Engineer: The target is a BamE domain-containing outer membrane protein assembly factor from Betaproteobacteria, possibly just one domain of it, and the binder is an antibody Fv.

Target sequence: MRKLAVTTIALSLAACAGTSFKWDSARQIKPGMTTQEVTALMGTPNNVSSISGAIRYVWTDVNLLSGTTKTLAVDFVDGKVQKAPPIPDEFK

Starting binder: VH: QVQLVQSGAEVKKPGASVKVSCKASGYTFTNYEIHWVRQAPGQGLEWMGRIVLDADYTKYAPRLQDRVTMTRDTSTSTVYMELSSLRSEDTAVYYCAREDYSYKKPGDPFDYWGQGTTVTVSS VL: DVVMTQSPLSLPVTLGQPASISCKSSQSVVDLGGITYLNWFQQRPGQSPRRLIYKASNRASGVPDRFSGSGSGTDFTLKISRVEAEDVGVYYCMQSLDPPYTFGQGTRLEIK

The two are predicted to dock like this:
């Protein structure tokens, strides 16, 4: 159920323009950073939602030339990053 | 009981450095950030920066970024703030304060403060 | 930097009467998730600051219910419903959204 709901939400958000981001910026996100510090690195997220007492920012970057999509999610508790976001091994 | 105990008063000359310690007890040290706030005589509060204790992250106030360094020693549950190239306007009481950033007790910015450390910079 | 402006800077109050302190920020202190990062501190004479209010309206543990915070966006108020002698001190608002964290100038509350 939750996996399908997340997929459905992601498809709904695909109707909105994504926010371009670089993995170099994502790599700089550290525990303890505020929402404003993360937004300064990543730009405005295209989705903000509540997840089990945390706030989740999501960036979806759609590359029209390559047809690829990359997505990054950052969870905040009381406005602070709790865990560095997962970065794909090829971009570490 | 939660305590933040700071090192004693310092008298320094212009151009010197000072290193103030803040020893934490009564809680899980790495679940919190430590912030430093100073207060010049008769003046308000100025945030200097913070250190996240279980991550490699510090953030300093831009005005002080070139002169301030915050470090930690987790084996002694102690945070240090070092301010270099001291000037007379750095005369102040320096406070450490904690902020909970774990998801277990969110929303407790600066719930405990150290007792303050007076730093006097005079020629 | 976000500028925090308090008014009044000096607040003489008769014991048992209400007190109200305004804090205005130069830009919104609310994040995209709707969380407000506005805090209030009390500093009694000769003491370290003490937290009173966080997230604009939440009373910190151990703070009497005569203290309340309100406001949104850029305009915030701290109220003391009935001032007591122990409330003498300086009150500061602080934003914790956009580092550097910034404080208001302080409001000195005195008993007249």
């Amino acid at each position: 159920m939750r996996k399908l709901a997340v997929t459905t939400i992601a498809l709904s958000l695909a109707a909105c323009a994504g926010t371009s981001f670089k993995w170099d910026s994502a790599r700089q996100i550290k525990p303890g950073m505020t929402t404003q510090e993360v937004t300064a690195l990543m730009g405005t997220p295209n989705n903000v939602s509540s997840i089990s007492g945390a706030i989740r920012y999501v960036w979806t970057d759609v590359n029209l030339l390559s047809g690829t999509t990359k997505t990054l999610a950052v969870d905040f508790v009381d406005g602070k990053v709790q865990k560095a976001p997962p970065i794909p091994d090829e971009f570490k | 009981q939660v305590q933040l105990v700071q090192s004693g008063a310092e008298v320094k000359k212009p151009g010197a450095s000072v290193k103030v310690s803040c020893k934490a007890s009564g809680y899980t040290f790495t679940n919190y950030e430590i912030h430093w706030v100073r207060q010049a005589p008769g003046q308000g509060l100025e945030w200097m920066g913070r250190i996240v204790l279980d991550a490699d992250y510090t953030k300093y106030a831009p005005r002080l970024q070139d002169r301030v360094t915050m470090t930690r020693d987790t084996s002694t549950s102690t945070v240090y703030m070092e301010l270099s190239s001291l000037r007379s306007e750095d005369t102040a009481v320096y406070y450490c304060a904690r902020e909970d950033y774990s998801y277990k007790k969110p929303g407790d910015p600066f719930d405990y403060w150290g007792q303050g450390t007076t730093v006097t910079v005079s020629s | 930097d976000v500028v925090m402006t308090q008014s009044p800077l000096s607040l003489p109050v008769t014991l048992g009467q209400p007190a109200s302190i305004s804090c205005k920020s130069s830009q919104s202190v609310v994040d995209l998730g709707g969380i407000t990062y506005l805090n209030w501190f009390q500093q009694r004479p000769g003491q370290s600051p003490r937290r009173l209010i966080y997230k604009a309206s939440n009373r910190a543990s151990g703070v009497p219910d005569r203290f309340s915070g309100s406001g949104s966006g850029t305009d915030f108020t701290l109220k003391i419903s009935r001032v007591e002698a122990e409330d003498v001190g300086v009150y500061y608002c602080m934003q914790s959204l956009d580092p550097p964290y910034t404080f208001g100038q302080g409001t000195r509350l005195e008993i007249k």

What does the site look like?

Analyst: It includes target loops around Lys30 to Thr34, Pro45, and Val77 to Gln82, a helical stretch from Thr35 to Glu37, and strand residues Val48, Ile55 and Tyr57. Binder residues carry VH or VL and are numbered sequentially along each chain. All structures and outcomes here are a model's predictions, plausible but unconfirmed by measurement. Each variant is built on and compared with the best design so far, the template.

Engineer: What happens with VL Gly33 to Ala plus VL Asp98 to Asn?

Analyst: The starting design has no reliable placement, so the old contacts are unknown. This variant ranks better and becomes the template. VL Ala33 rests against target Ile55, and VL Asn98 against target Gln36. Alanine's methyl group may suit the hydrophobic isoleucine and stiffen the binder loop, but neither mutation is tested alone.

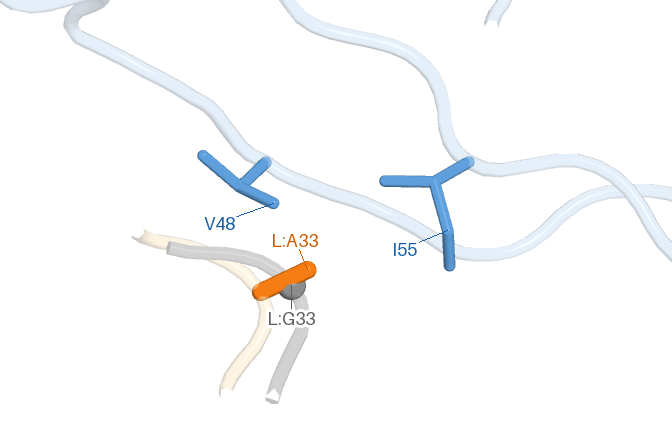
VL Gly33 to Ala is shown near target Val48 and Ile55, with the old side chain gray, the new one orange and target residues blue. Throughout, dashed lines are the polar contacts of just the one model drawn; the text goes by what most predictions agree on, which may be fewer bonds.

Engineer: How about VH Tyr57 to Ala with VL Tyr37 to Asp?

Analyst: VH Tyr57, in CDR-H2, lies against target Lys30 and Met33 and hydrogen-bonds to target Glu37, while VL Tyr37 covers target Gly79. The pair is predicted to be very harmful, and the binder can no longer be placed with confidence. Removing both rings probably costs packing against two separate target loops.

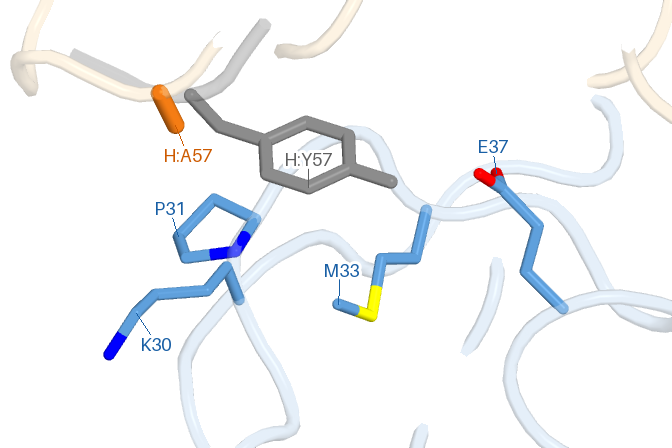
VH Tyr57 to Ala is overlaid on the earlier pose, beside target Lys30, Met33 and Glu37.

Engineer: And VH Arg50 to Gln with VL Leu32 to Tyr?

Analyst: VH Arg50 hydrogen-bonds to the target's Gly32 backbone and forms a salt bridge with its Glu37, but sits near its positive Lys80. VL Leu32 nestles against target Pro45 and Tyr57, with a backbone hydrogen bond to the latter. Predicted affinity is far lower, and no dependable pose emerges. Glutamine lacks the positive charge, and tyrosine may be too bulky for the leucine's space; either could matter.

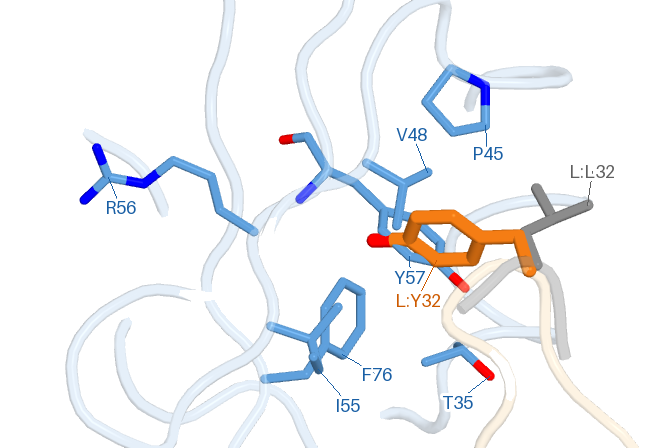
VL Leu32 to Tyr is superimposed on the earlier pose, among target Pro45, Val48, Ile55 and Tyr57.

Engineer: What about VH Tyr101 to Thr and VL Leu97 to Asp?

Analyst: VH Tyr101, in CDR-H3, contacts target Pro31, Gly32 and Lys80. VL Leu97 meets target Gln36, and its backbone hydrogen-bonds to target Thr34. The variant ranks far worse, with its placement uncertain. Threonine probably cannot cover what the ring covers, and aspartate puts a charge where a nonpolar side chain provides packing.

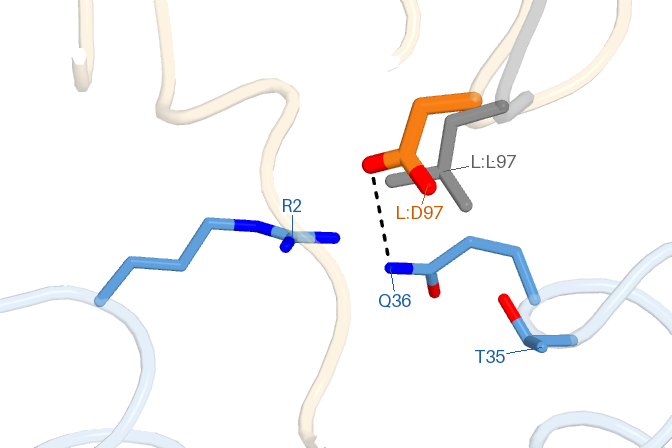
VL Leu97 to Asp appears with target Arg2, Thr35 and Gln36.

Engineer: What comes of VH Lys59 to Arg with VH Glu99 to Asp?

Analyst: VH Lys59 only grazes target Glu37, whereas VH Glu99 forms a salt bridge with target Lys80. These mutations are expected to hurt, and the new contacts are unresolved. Both keep their charge, so geometry may be responsible: the shorter aspartate might struggle to reach the target lysine, though the larger arginine could also contribute.

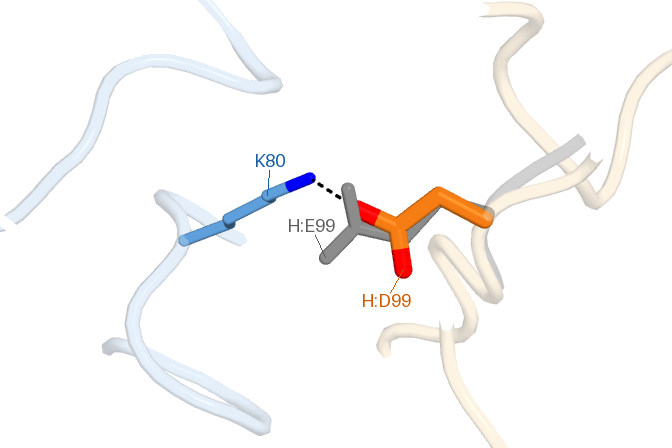
VH Glu99 to Asp is drawn beside target Lys80.

Engineer: Take VH Glu33 to Ile together with VH Tyr57 to Arg.

Analyst: VH Glu33 also pairs with target Lys80, and VH Tyr57 spans target Lys30, Met33 and Glu37. This combination ranks much lower and lacks a trustworthy pose. Isoleucine gives up a salt bridge, while arginine would bring positive charge near target Lys30. This variant cannot separate those effects.

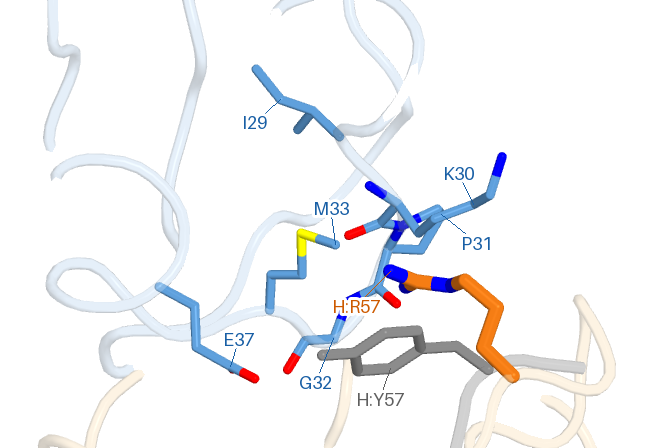
VH Tyr57 to Arg is laid onto the earlier pose, near target Lys30, Met33 and Glu37.

Engineer: And VH Tyr57 to Asn with VL Tyr101 to Gln?

Analyst: VH Tyr57 has the same packing and hydrogen bond, while VL Tyr101 just brushes target Thr34 and Lys80. Predicted affinity is much lower, and the model cannot settle on a placement. Since the VL contact is so light, I suspect the missing VH ring, whose surface asparagine is too small to replace.

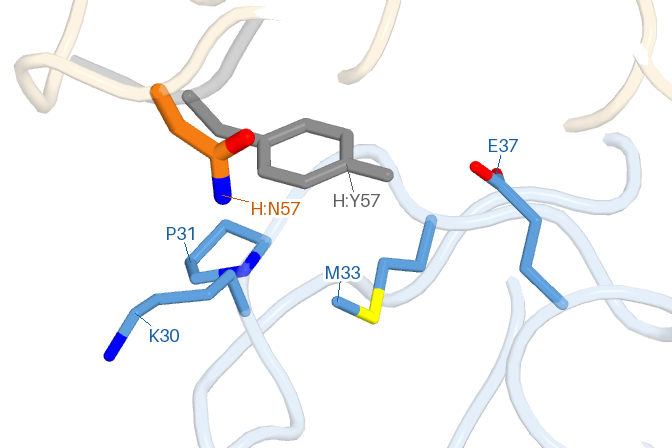
VH Tyr57 to Asn is set on the earlier pose, with target Lys30, Pro31, Met33 and Glu37.

Engineer: How does VH Tyr57 to Ser fare alongside VH Ser102 to Phe?

Analyst: VH Ser102 has only a glancing contact with target Val77, and VH Tyr57 leans on target Lys30 and Met33 while bonding to target Glu37. The pair is expected to hurt badly. No clear pose remains, but serine is probably too short to do the tyrosine's job, and phenylalanine may crowd CDR-H3.

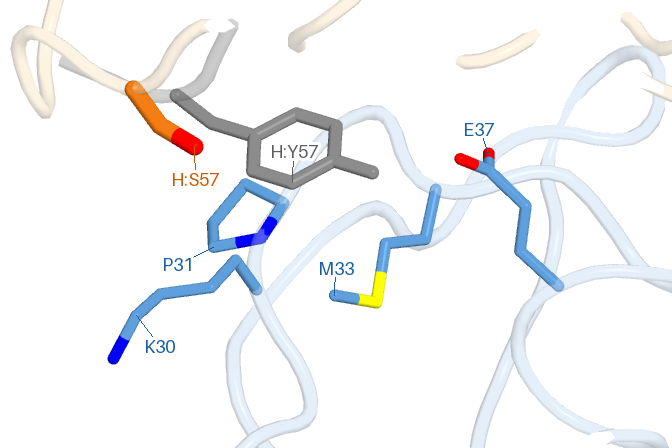
VH Tyr57 to Ser is overlaid on the earlier pose, facing target Lys30, Met33 and Glu37.

Engineer: What about VH Arg50 to Gly with VH Tyr57 to Asn?

Analyst: Both original residues engage target Glu37, and between them they touch target Lys30, Gly32 and Met33. The variant ranks far lower and cannot be reliably positioned. It likely strips away much of CDR-H2's hold on that loop and the adjoining helix.

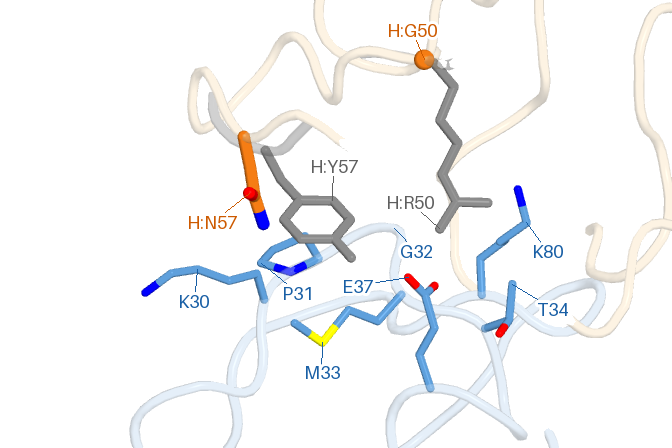
VH Arg50 to Gly and VH Tyr57 to Asn are superimposed on the earlier pose, near target Lys30, Gly32, Met33, Glu37 and Lys80.

Engineer: And VH Arg50 to Lys?

Analyst: The arginine bonds to the target's Gly32 backbone and pairs with its Glu37, close to its Lys80. With lysine, predicted affinity is far higher, and this becomes the template. VH Lys50 keeps the backbone hydrogen bond and remains near target Lys80, but the salt bridge disappears, as does the contact between VH Tyr101 and target Pro31. The contacts don't explain the gain. Perhaps the slimmer positive group fits this space more easily.

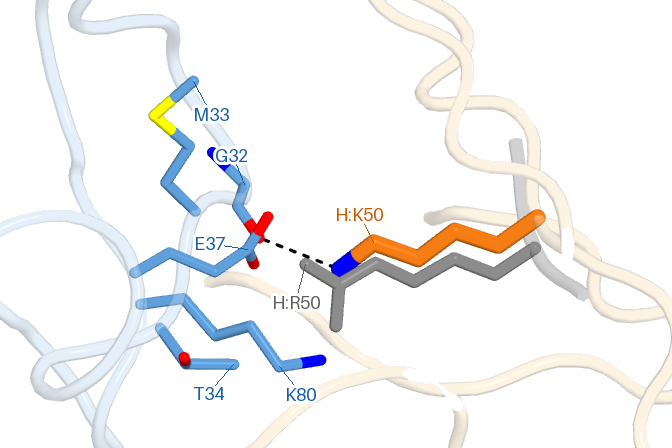
VH Arg50 to Lys is shown with target Gly32, Glu37 and Lys80.

Engineer: What does VL Asp31 to Ile do?

Analyst: VL Asp31, in CDR-L1, sits against target Thr35 and hydrogen-bonds to it. This single mutation is predicted to be very harmful, leaving no credible pose. Isoleucine's side chain cannot accept a hydrogen bond, which suggests that this spot at the start of the target helix needs a small polar partner.

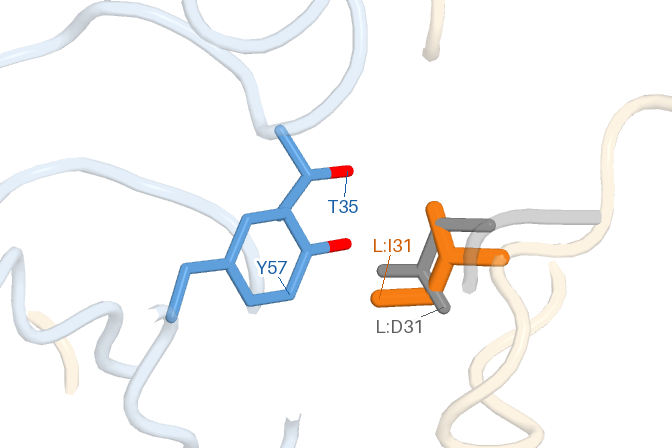
VL Asp31 to Ile is laid onto the earlier pose, beside target Thr35 and Tyr57.

Engineer: How about VH Lys50 to Arg with VL Leu97 to Phe?

Analyst: VH Lys50 bonds to the target's Gly32 backbone near its Lys80. VL Leu97 touches target Gln36 and makes a backbone hydrogen bond to target Thr34. The variant ranks far worse. Arginine regains the salt bridge with target Glu37 and phenylalanine still meets target Gln36, but the bond to target Thr34 goes, along with the one from VL Asp31 to target Thr35. Undoing the lysine gain could be explanation enough, though the larger ring may also displace the VL loops.

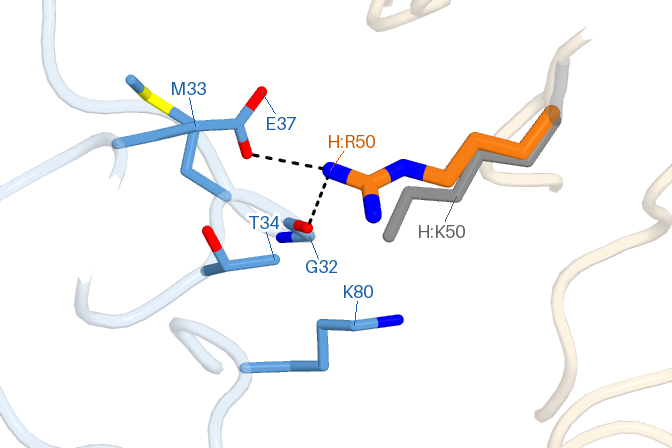
VH Lys50 to Arg appears near target Gly32, Glu37 and Lys80, with the old binder laid onto the new pose.

Engineer: And VH Tyr57 to Ile with VL Lys55 to Arg?

Analyst: VH Tyr57 still contacts target Lys30, Met33 and Glu37, and VL Lys55 forms a salt bridge with target Asp78. Together the mutations are expected to hurt greatly, and the pose becomes uncertain. Isoleucine is hydrophobic but offers neither a flat ring nor a hydroxyl, and arginine may alter the salt bridge's geometry.

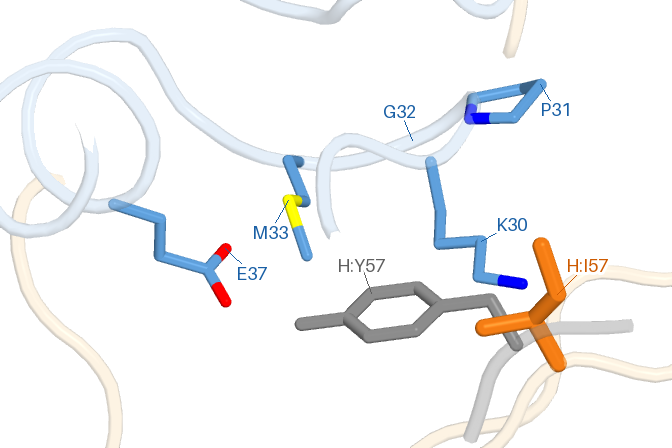
VH Tyr57 to Ile is set on the earlier pose, among target Lys30, Met33 and Glu37.

Engineer: What happens with VL Asp31 to Leu and VL Leu32 to Trp?

Analyst: VL Asp31 hydrogen-bonds to target Thr35, and VL Leu32 fits against target Pro45 and Tyr57. Predicted affinity is far lower, with no convincing placement. Leucine removes the polar group just as isoleucine does at VL position 31, and tryptophan, like tyrosine, may overfill the neighboring position.

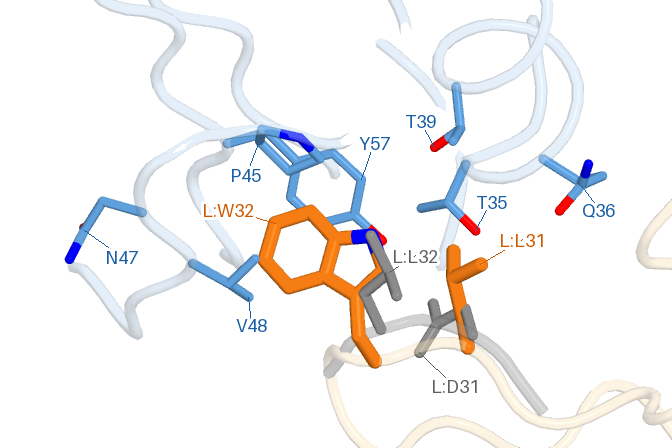
VL Asp31 to Leu and VL Leu32 to Trp are overlaid on the earlier pose, near target Thr35, Pro45, Val48 and Tyr57.

Engineer: What about VH Glu33 to Ile with VL Asn98 to Asp?

Analyst: VH Glu33 forms a salt bridge with target Lys80, and VL Asn98 rests on target Gln36. This variant ranks higher and becomes the template. VH Ile33 lies against target Gly32 and Lys80, while VL Asp98, the starting residue, keeps the contact with target Gln36. VH Lys50 now pairs with target Glu37 and is no longer close to target Lys80, and VH Tyr57 gains packing against target Glu37.

Nonpolar contact and better charge placement may outweigh the lost salt bridge, although neither mutation is isolated. The poor result of the earlier VH Ile33 variant may therefore stem from its VH Tyr57 to Arg mutation, or from having arginine at VH position 50.

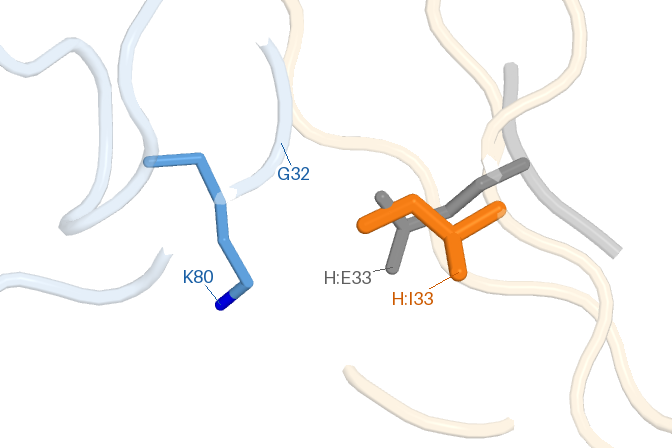
VH Glu33 to Ile is drawn with target Gly32 and Lys80.

Engineer: Which design comes out best overall?

Analyst: That one, which ranks far better than the start and has a confidently predicted interface. It carries VH Glu33 to Ile, VH Arg50 to Lys and VL Gly33 to Ala.

Final binder: VH: QVQLVQSGAEVKKPGASVKVSCKASGYTFTNYIIHWVRQAPGQGLEWMGKIVLDADYTKYAPRLQDRVTMTRDTSTSTVYMELSSLRSEDTAVYYCAREDYSYKKPGDPFDYWGQGTTVTVSS VL: DVVMTQSPLSLPVTLGQPASISCKSSQSVVDLAGITYLNWFQQRPGQSPRRLIYKASNRASGVPDRFSGSGSGTDFTLKISRVEAEDVGVYYCMQSLDPPYTFGQGTRLEIK

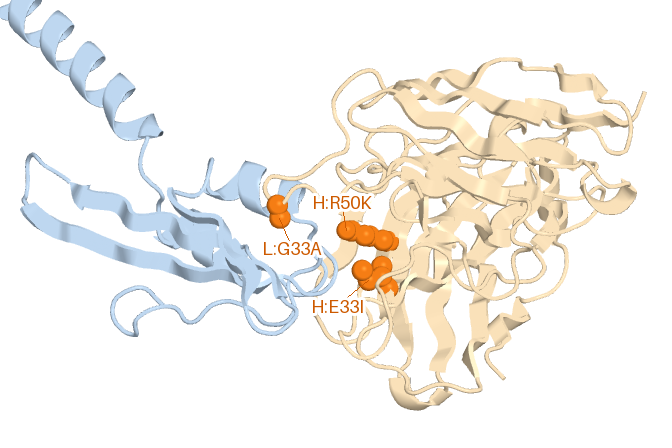
The whole final complex shows the target in pale blue and the binder in pale orange, with side chains that differ from the start as orange spheres.

Engineer: So what does this target want from a binder?

Analyst: Around the target's Gly32 loop and Glu37, the predictions favor lysine over arginine at VH 50, and tyrosine at VH 57 for both packing and hydrogen bonding. Every replacement of that tyrosine ranks far worse, though always alongside another mutation. VH Ile33 and VH Tyr101 provide nonpolar surface against target Gly32 and Lys80. The target's charged loop is met by opposite charges, VH Glu99 for its Lys80 and VL Lys55 for its Asp78.

Along the helix and strands, the predictions favor VL Asp31 as a hydrogen-bond partner for target Thr35, with modest nonpolar side chains nearby: VL Leu32 at target Pro45 and Tyr57, VL Ala33 at target Ile55, and VL Leu97 at target Gln36. They argue against hydrophobic residues at VL 31 and, less certainly because the mutations are paired, against large rings at VL 32, a shorter acid at VH 99 and removing the interface tyrosines. Overall, they appear to favor a close fit over simply having more salt bridges.